Scientist: The target is restriction endonuclease subunit S from Lactobacillus helveticus.

Target sequence: MTEFKTFKLGDLFEFKAIKQAKSQKMIPMKDDGIPYVVQSQANNMVSRYVDKDWLIKHNEPPVKGNCLVLGVTLPAVSYQPYEFGASQVITARCSFLNERIGLYFVTLLGKQMKLFSYTHKPGMERYKKLKIELPINSQTNKINFKYIEDRIKALEQDRFKALANYLSVACPSCLVREEPSEAHGVQK

Starting minibinder: MPPVRNILILIIYFSLLADNGGGSSEETLKIGNEKALKIVKKMLKKAGNKSERKKIIKELLKLIKKRS

Predicted complex (target, then binder):
């Protein structure tokens, strides 16, 4: 049986505010660029993809990845694995964060965002005061990060199985298999 | 069109919201799988031709295998 404890979000993360960019409309879009993250509840908070070199040249350099991103006045949360451009958002960082742990926090905090929508606006100080339940190792009383990673990995594997089954039906010729072409030589 | 790697992140993100990060009932898993499939189907409909759809499918399968 996994034991859970209450943690205050402000005790787990270092928060920083990213101020509103001065020239968002001027940033060149680039299909293979970096994400541009804004206050949005859609598309993992990504509004578009932009030219990284332009951001650097105009003194609005990308933000380092591997962090949570939170809306300032709009309750929104995402995890950004790689560097990104940003305007008017809050970043939350810590030493234990990786993609799977980040996704776990996004799902927990996503539920908390409903509370802001019904009661009051978010903001850095209100985010810091949020209380969340996290699994602990009962012998050490520390956060059980392996439990978190294993839970997300199991959910991902179930999703990947469903997706792979669908895609194999949608495009049988897209599968990379060693056996089918050797065994019979005919695929339909 | 967004890079395929970012679409995989969106699929995981939106489909995991149905599971509340901890739920694993058969019903919750089915809802999450349905949301993931809906995202993929929508992306494939936006592809302009069969060649682009095949490219997207191959990239998705490759990323799924790498992350497994």
């Amino acid at each position: 049986m996994t034991e859970f404890k209450t943690f205050k979000l402000g005790d787990l993360f270092e928060f920083k505010a990213i101020k509103q960019a001065k020239s968002q409309k001027m940033i060149p879009m680039k299909d293979d660029g970096i994400p541009y993250v804004v206050q949005s509840q859609a598309n993992n908070m990504v509004s578009r993809y932009v030219d990284k070199d332009w951001l650097i040249k105009h003194n609005e350099p990308p933000v380092k990845g591997n962090c949570l991103v939170l809306g300032v006045t709009l309750p929104a949360v995402s995890y950004q694995p790689y560097e990104f451009g940003a305007s008017q958002v809050i970043t939350a960082r810590c030493s234990f964060l990786n993609e799977r742990i980040g996704l776990y926090f996004v799902t927990l905090l996503g539920k908390q965002m409903k509370l802001f929508s019904y009661t009051h606006k978010p903001g850095m100080e209100r985010y810091k005061k949020l209380k969340i339940e996290l699994p602990i190792n009962s012998q050490t009383n520390k956060i059980n990060f392996k439990y978190i990673e294993d839970r997300i990995k199991a959910l991902e594997q179930d999703r990947f199985k469903a997706l792979a089954n669908y895609l194999s039906v949608a495009c049988p010729s897209c599968l990379v298999r060693e056996e089918p072409s050797e065994a019979h030589g005919v695929q339909k | 069109m967004p890079p395929v790697r970012n679409i995989l992140i969106l699929i995981i993100y939106f489909s995991l919201l149905a599971d509340n990060g901890g739920g694993s009932s058969e019903e919750t898993l089915k809802i999450g799988n349905e949301k993931a499939l809906k995202i993929v189907k929508k992306m494939l409909k936006k592809a302009g031709n069969k060649s682009e759809r095949k490219k997207i499918i191959k990239e998705l399968l490759k990323l799924i295998k790498k992350r497994s």

All structures and binding changes here are computed, not measured, with each outcome reflecting how a structure prediction model rates that variant's interface.

The first candidate changes the binder's Gly21 to Ser and Gly32 to Arg. What happens?

Colleague: Gly21, in a loop, grazes the target's Thr107 and Leu155, while Gly32 in helix 2 brushes Arg159. The candidate is predicted to bind more weakly than the start. Ser21 only skims Lys111, and Arg32 puts its positive charge against Arg159, so repulsion may contribute.

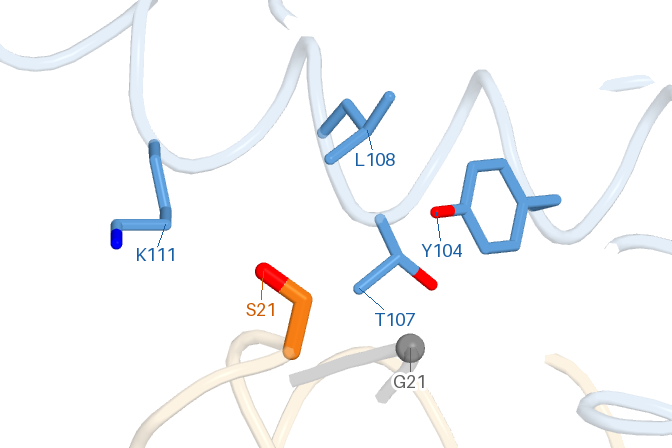
Gly21 to Ser near the target's Thr107 and Lys111, with old side chains gray, new ones orange and target residues blue. Dashes in these pictures mark polar contacts in a single prediction; the description keeps to bonds found in a majority of the models.

Scientist: What about Leu29 to Lys with Ile64 to Met?

Colleague: Leu29 in helix 2 hardly reaches the target's Leu155, Asp158 and Arg159, and Ile64 in helix 3 rests on Phe160 and Leu163. The modelled interface improves, making this the incumbent. Lys29 forms a salt bridge with Asp158, and Met64 keeps both hydrophobic partners. The charge pair is a plausible reason, though either change could be responsible.

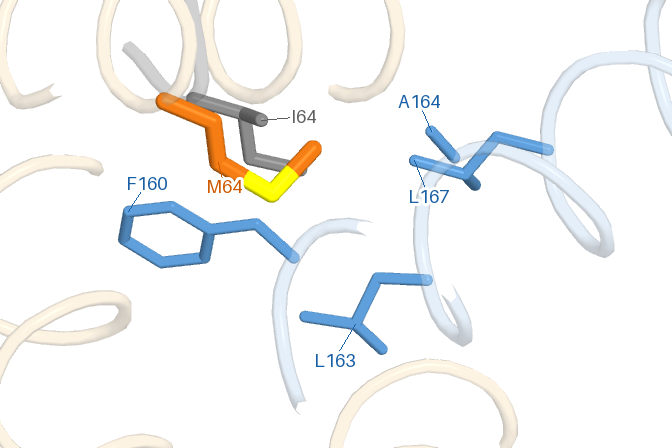
Ile64 to Met beside the target's Phe160 and Leu163.

Scientist: Keeping those, what does Arg5 to His do?

Colleague: Arg5 in helix 1 leans on the target's Tyr82. The change is expected to help, and it joins the incumbent. His5 lies against Pro81, Tyr82 and Glu99 and hydrogen bonds to Glu99, while the binder's Met1 settles onto the target's Pro35, Pro81 and Tyr82. The compact polar ring probably fits this patch better than a long chain.

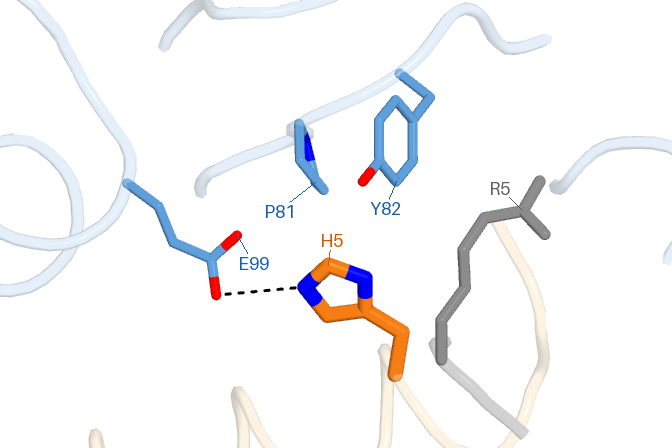
Arg5 to His with the target's Pro81, Tyr82 and Glu99.

Scientist: And Asp19 to Leu with Gly22 to Glu?

Colleague: Both hold the target's Arg151, Asp19 through a salt bridge and Gly22 through its backbone. The pair is inferior to the incumbent by the score. Leu19 just brushes Arg159, and Glu22 finds no stable partner. Losing both links to Arg151 is the likely cost.

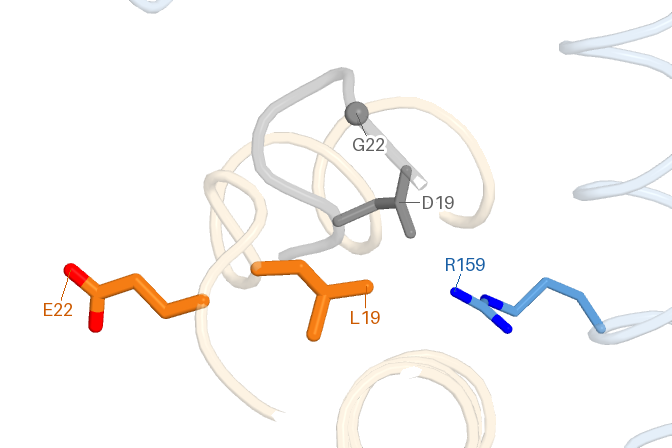
Asp19 to Leu and Gly22 to Glu with the target's Arg159, the old binder superimposed on the new pose.

Scientist: Suppose the ends change, Met1 to Leu and Ser68 to Tyr?

Colleague: Met1 covers the target's Pro35, Pro81 and Tyr82, whereas Ser68 scarcely meets Phe160. The modelled interface deteriorates sharply. Tyr68 gains contact with Gln157 and Phe160, but Leu1 has no lasting contact. Methionine's longer, unbranched chain may be what reaches that patch.

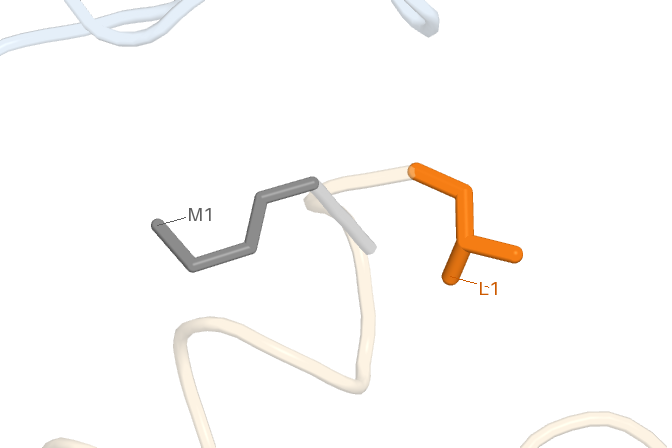
Met1 to Leu, with the old binder superimposed on the new pose and no target residue near enough to draw.

Scientist: How about Asn6 to Ile and Ser15 to Glu?

Colleague: In helix 1, Asn6 hydrogen bonds to the target's Asn43 and Asn44, and Ser15 sits against Leu155 and bonds to Arg159. Predicted binding is weaker. The pose shifts, Ile6 loses its hold, and Glu15 only grazes Thr107 and Lys114. Isoleucine cannot supply the side-chain hydrogen bonds, and glutamate may be too long for serine's place.

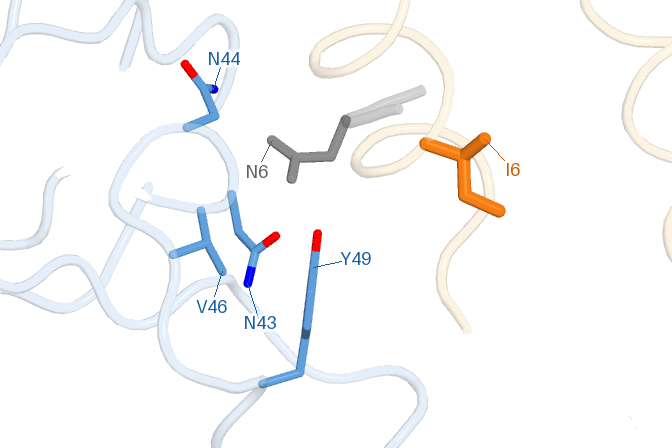
Asn6 to Ile near the target's Asn43 and Asn44.

Scientist: What of Leu10 to Gln with Leu16 to Trp?

Colleague: Leu10 lies on the target's Asn43 and Asn44, and Leu16 nestles among Leu103, Thr107, Ile152 and Leu155. Together the changes are expected to hurt. Gln10 adds a hydrogen bond to Asn43, and Trp16 trades Leu103 for Arg151. The large ring may sit less well in that pocket, but the contacts give no clear explanation.

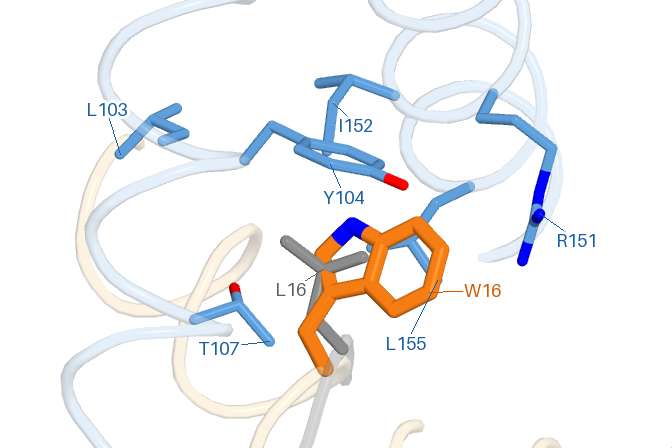
Leu16 to Trp among the target's Leu103, Thr107, Arg151, Ile152 and Leu155.

Scientist: And Pro2 to Lys?

Colleague: Pro2 makes only glancing contact with the target's Tyr49. Predicted binding is about the same, so the incumbent stays. Lys2 is just as loosely engaged, suggesting that this position contributes little.

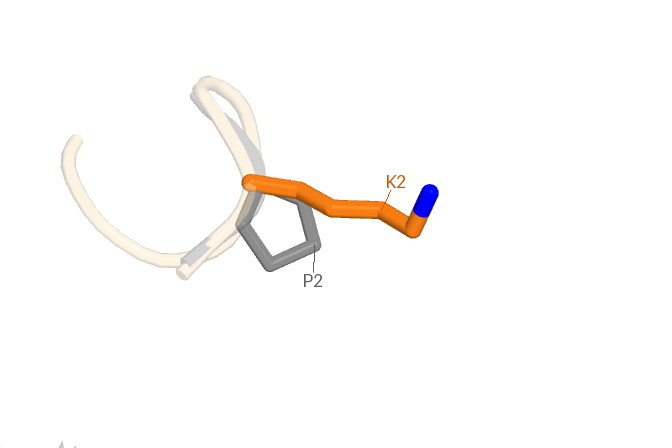
Pro2 to Lys, with no target residue near enough to draw.

Scientist: What happens with Asp19 to Ser and Lys54 to Leu?

Colleague: Asp19 pairs with the target's Arg151. Lys54 in helix 3 runs along Cys171 and Cys174 and hydrogen bonds to Ser173. This candidate is predicted to bind more weakly. Ser19 bonds to Arg159 instead, and Leu54 retains only Cys171. As with leucine at 19, the salt bridge disappears, which hints that the acid matters, though neither replacement comes alone.

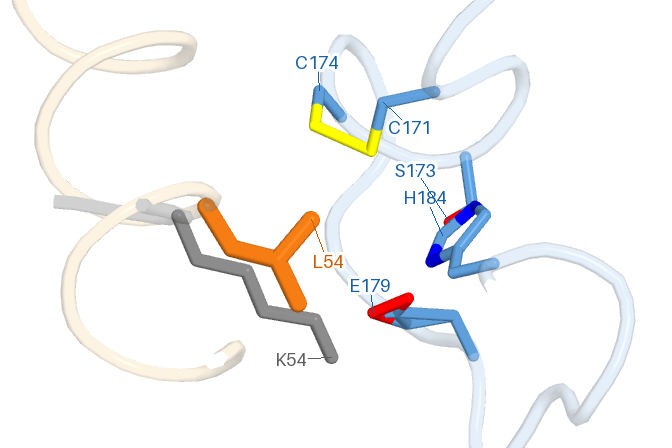
Lys54 to Leu near the target's Cys171, Ser173 and Cys174.

Scientist: How do Ile12 to Trp and Gly32 to Tyr fare?

Colleague: Ile12 contacts the target's Leu103 and Glu156, and the backbone of Gly32 hydrogen bonds to Arg159. The candidate is far inferior by the score. Trp12 meets Glu99 and Leu103, Tyr32 loses the backbone bond, and the binder's Met1 slips off the target's Pro35 and Pro81. Bulky rings may crowd these sites, which would also fit the result with arginine at 32.

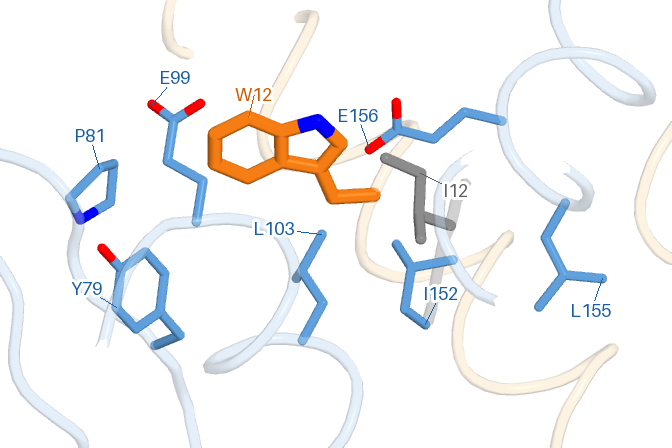
Ile12 to Trp near the target's Glu99, Leu103 and Glu156.

Scientist: What about Met64 to Arg alone?

Colleague: Met64 rests on the target's Phe160 and Leu163. The modelled interface deteriorates. Arg64 keeps Phe160 but loses Leu163, probably because a charged tip suits this hydrophobic surface poorly.

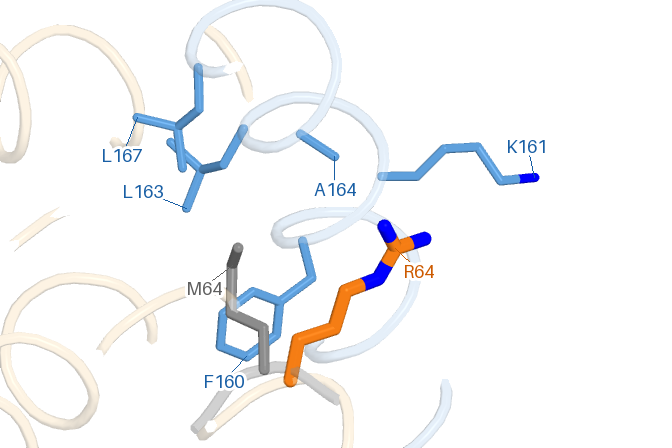
Met64 to Arg beside the target's Phe160 and Leu163.

Scientist: And Ile9 to Thr with Leu17 to Asn?

Colleague: Along helix 1, Ile9 presses on the target's Pro81 and Glu99, and Leu17 on Thr107 and Lys111. Binding is predicted to be much weaker. The pose moves, Thr9 has no consistent partner, and Asn17 merely skims Val77, Val106 and Thr107. Both changes remove nonpolar surface that likely seats the helix.

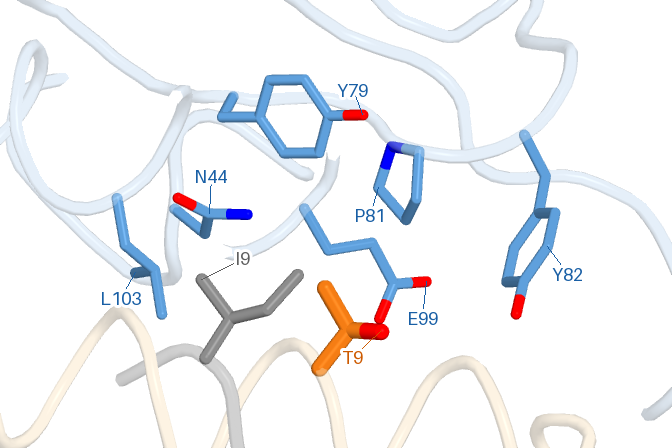
Ile9 to Thr near the target's Pro81 and Glu99.

Scientist: What if His5 to Val comes with Met64 to Ile?

Colleague: His5 touches the target's Pro81 and Tyr82 and bonds to Glu99, while Met64 covers Phe160 and Leu163. This is expected to hurt. Ile64 keeps the same partners, but Val5 falls out of contact. That points toward position 5, although the restored isoleucine may share the cost.

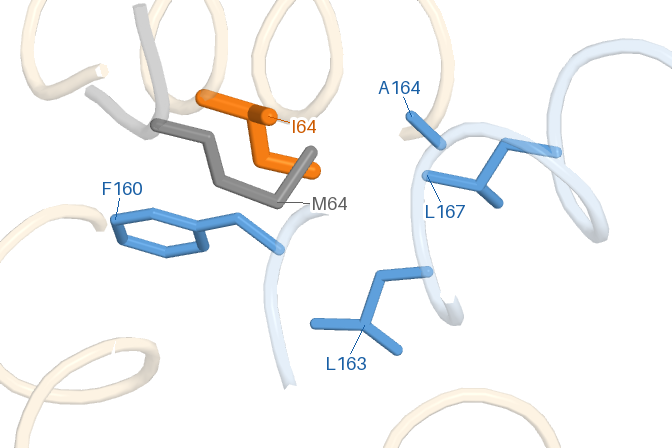
Met64 to Ile beside the target's Phe160 and Leu163.

Scientist: How about Leu37 to Ala and Arg67 to Phe?

Colleague: Leu37 in helix 2 lies on the target's Leu163 and Tyr166. Arg67 in helix 3 forms salt bridges with Glu99 and Glu156, touches Phe160, and makes a backbone bond to Arg100 despite their like charges. The candidate is inferior by the score. Ala37 loses contact, and Phe67 keeps Phe160 and the backbone bond but has no charge to pair. Either loss could explain it.

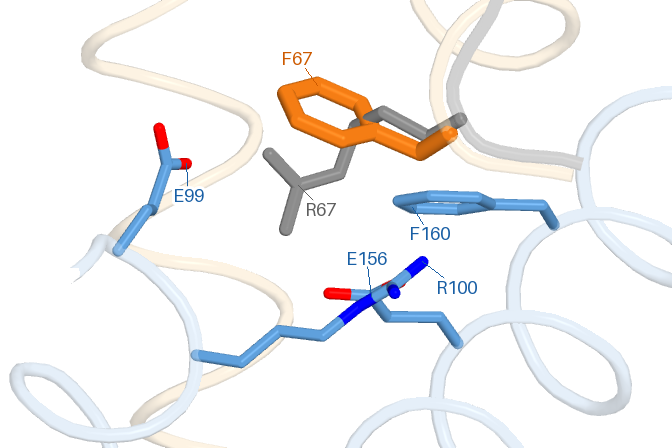
Arg67 to Phe among the target's Glu99, Arg100, Glu156 and Phe160.

Scientist: What does Ala36 to Asn do?

Colleague: Ala36 in helix 2 sits against the target's Leu163. Predicted binding weakens. Asn36 only brushes Arg159, and the binder's Ile11 and Leu37 also lose Leu163. A larger polar group seems to disrupt the close fit around that leucine.

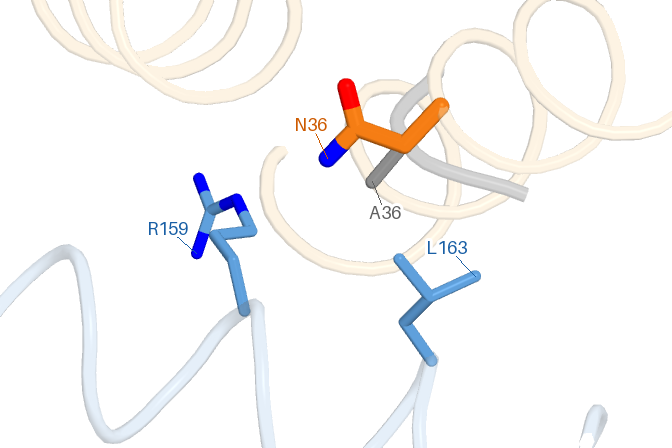
Ala36 to Asn near the target's Arg159 and Leu163.

Scientist: And Lys29 to Tyr with Arg67 to Tyr?

Colleague: Lys29 pairs with the target's Asp158, and Arg67 with Glu99 and Glu156. The modelled interface deteriorates greatly. Tyr29 lies on Leu155 and Asp158, and Tyr67 on Glu99 and Phe160, but the salt bridges are gone. Aromatic contact apparently cannot replace charge pairing at these acidic sites.

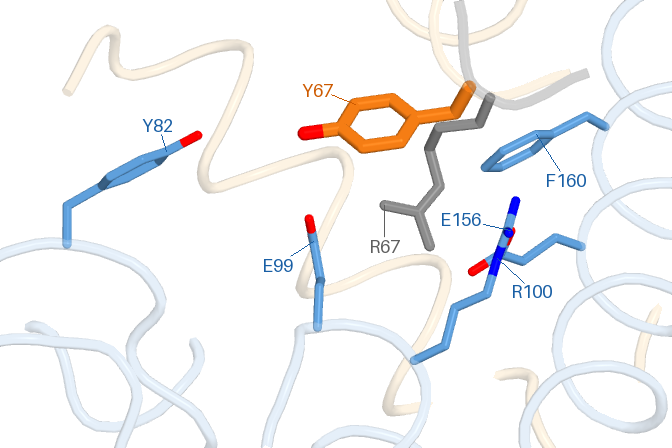
Arg67 to Tyr near the target's Glu99, Glu156 and Phe160.

Scientist: What about Ser15 to Arg?

Colleague: Ser15 tucks against the target's Leu155 and hydrogen bonds to Arg159. The change is expected to hurt. Arg15 loses both and ends up near the similarly charged Lys114. Since glutamate also leaves this site, small size may matter more than charge.

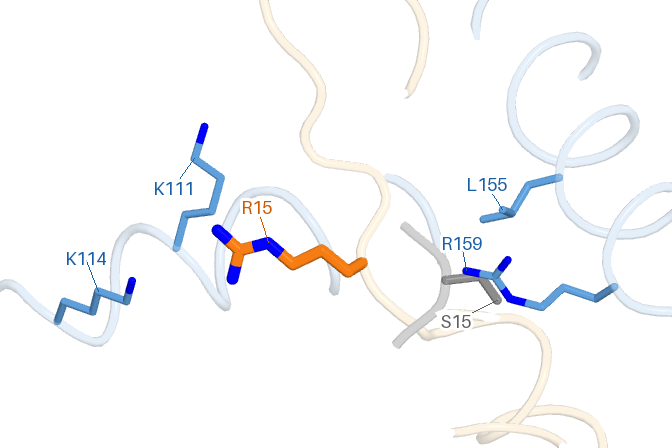
Ser15 to Arg with the target's Lys114, Leu155 and Arg159.

Scientist: And Lys54 to Arg?

Colleague: Lys54 contacts the target's Cys171 and Cys174 and bonds to Ser173. The prediction is essentially unchanged, and the incumbent stays. Arg54 keeps both cysteines without the hydrogen bond, so that bond appears dispensable.

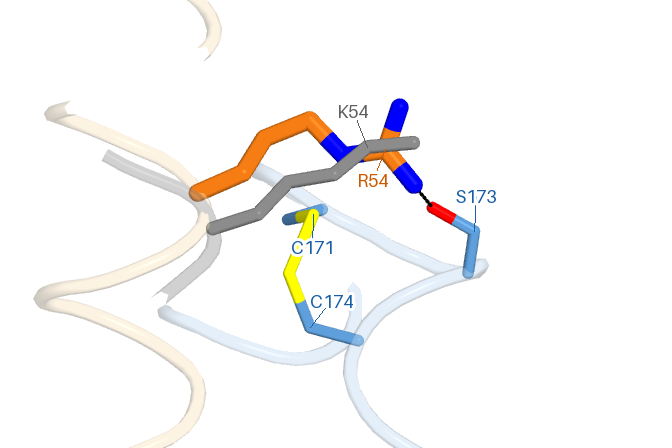
Lys54 to Arg near the target's Cys171, Ser173 and Cys174.

Scientist: Which design comes out best overall?

Colleague: The one carrying Arg5 to His, Leu29 to Lys and Ile64 to Met. It is predicted to bind more tightly than the start, with a confidently modelled interface.

Its sequence: MPPVHNILILIIYFSLLADNGGGSSEETKKIGNEKALKIVKKMLKKAGNKSERKKIIKELLKLMKKRS

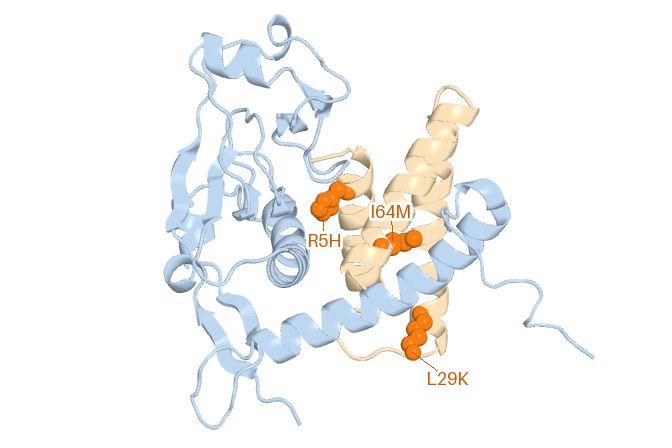
The final complex, with the target pale blue, the binder pale orange and the side chains that differ from the start as orange spheres.

Scientist: So what does this target want from a binder?

Colleague: The predictions favor nonpolar side chains at binder positions 9, 12, 16 and 17, seating helix 1 along the target's Pro81, Leu103, Thr107 and Leu155. The binder's Ala36, Leu37 and Met64 cover the hydrophobic surface around the target's Phe160, Leu163 and Tyr166. At the binder's N-terminus, Met1 and His5 suit the target's Pro81 and Tyr82, and Asn6 bonds to its Asn43 and Asn44.

They also favor complementary charges: binder Asp19 for the target's Arg151, Lys29 for Asp158, and Arg67 for Glu99 and Glu156. Binder positions 15 and 32, beside the target's Arg159, seem best kept small, while position 2 tolerates lysine and 54 tolerates arginine. Much of this rests on paired changes, so individual roles remain inferences. The predictions argue against crowding snug sites with large rings, putting polar groups against Leu163, and trading salt bridges for uncharged contact.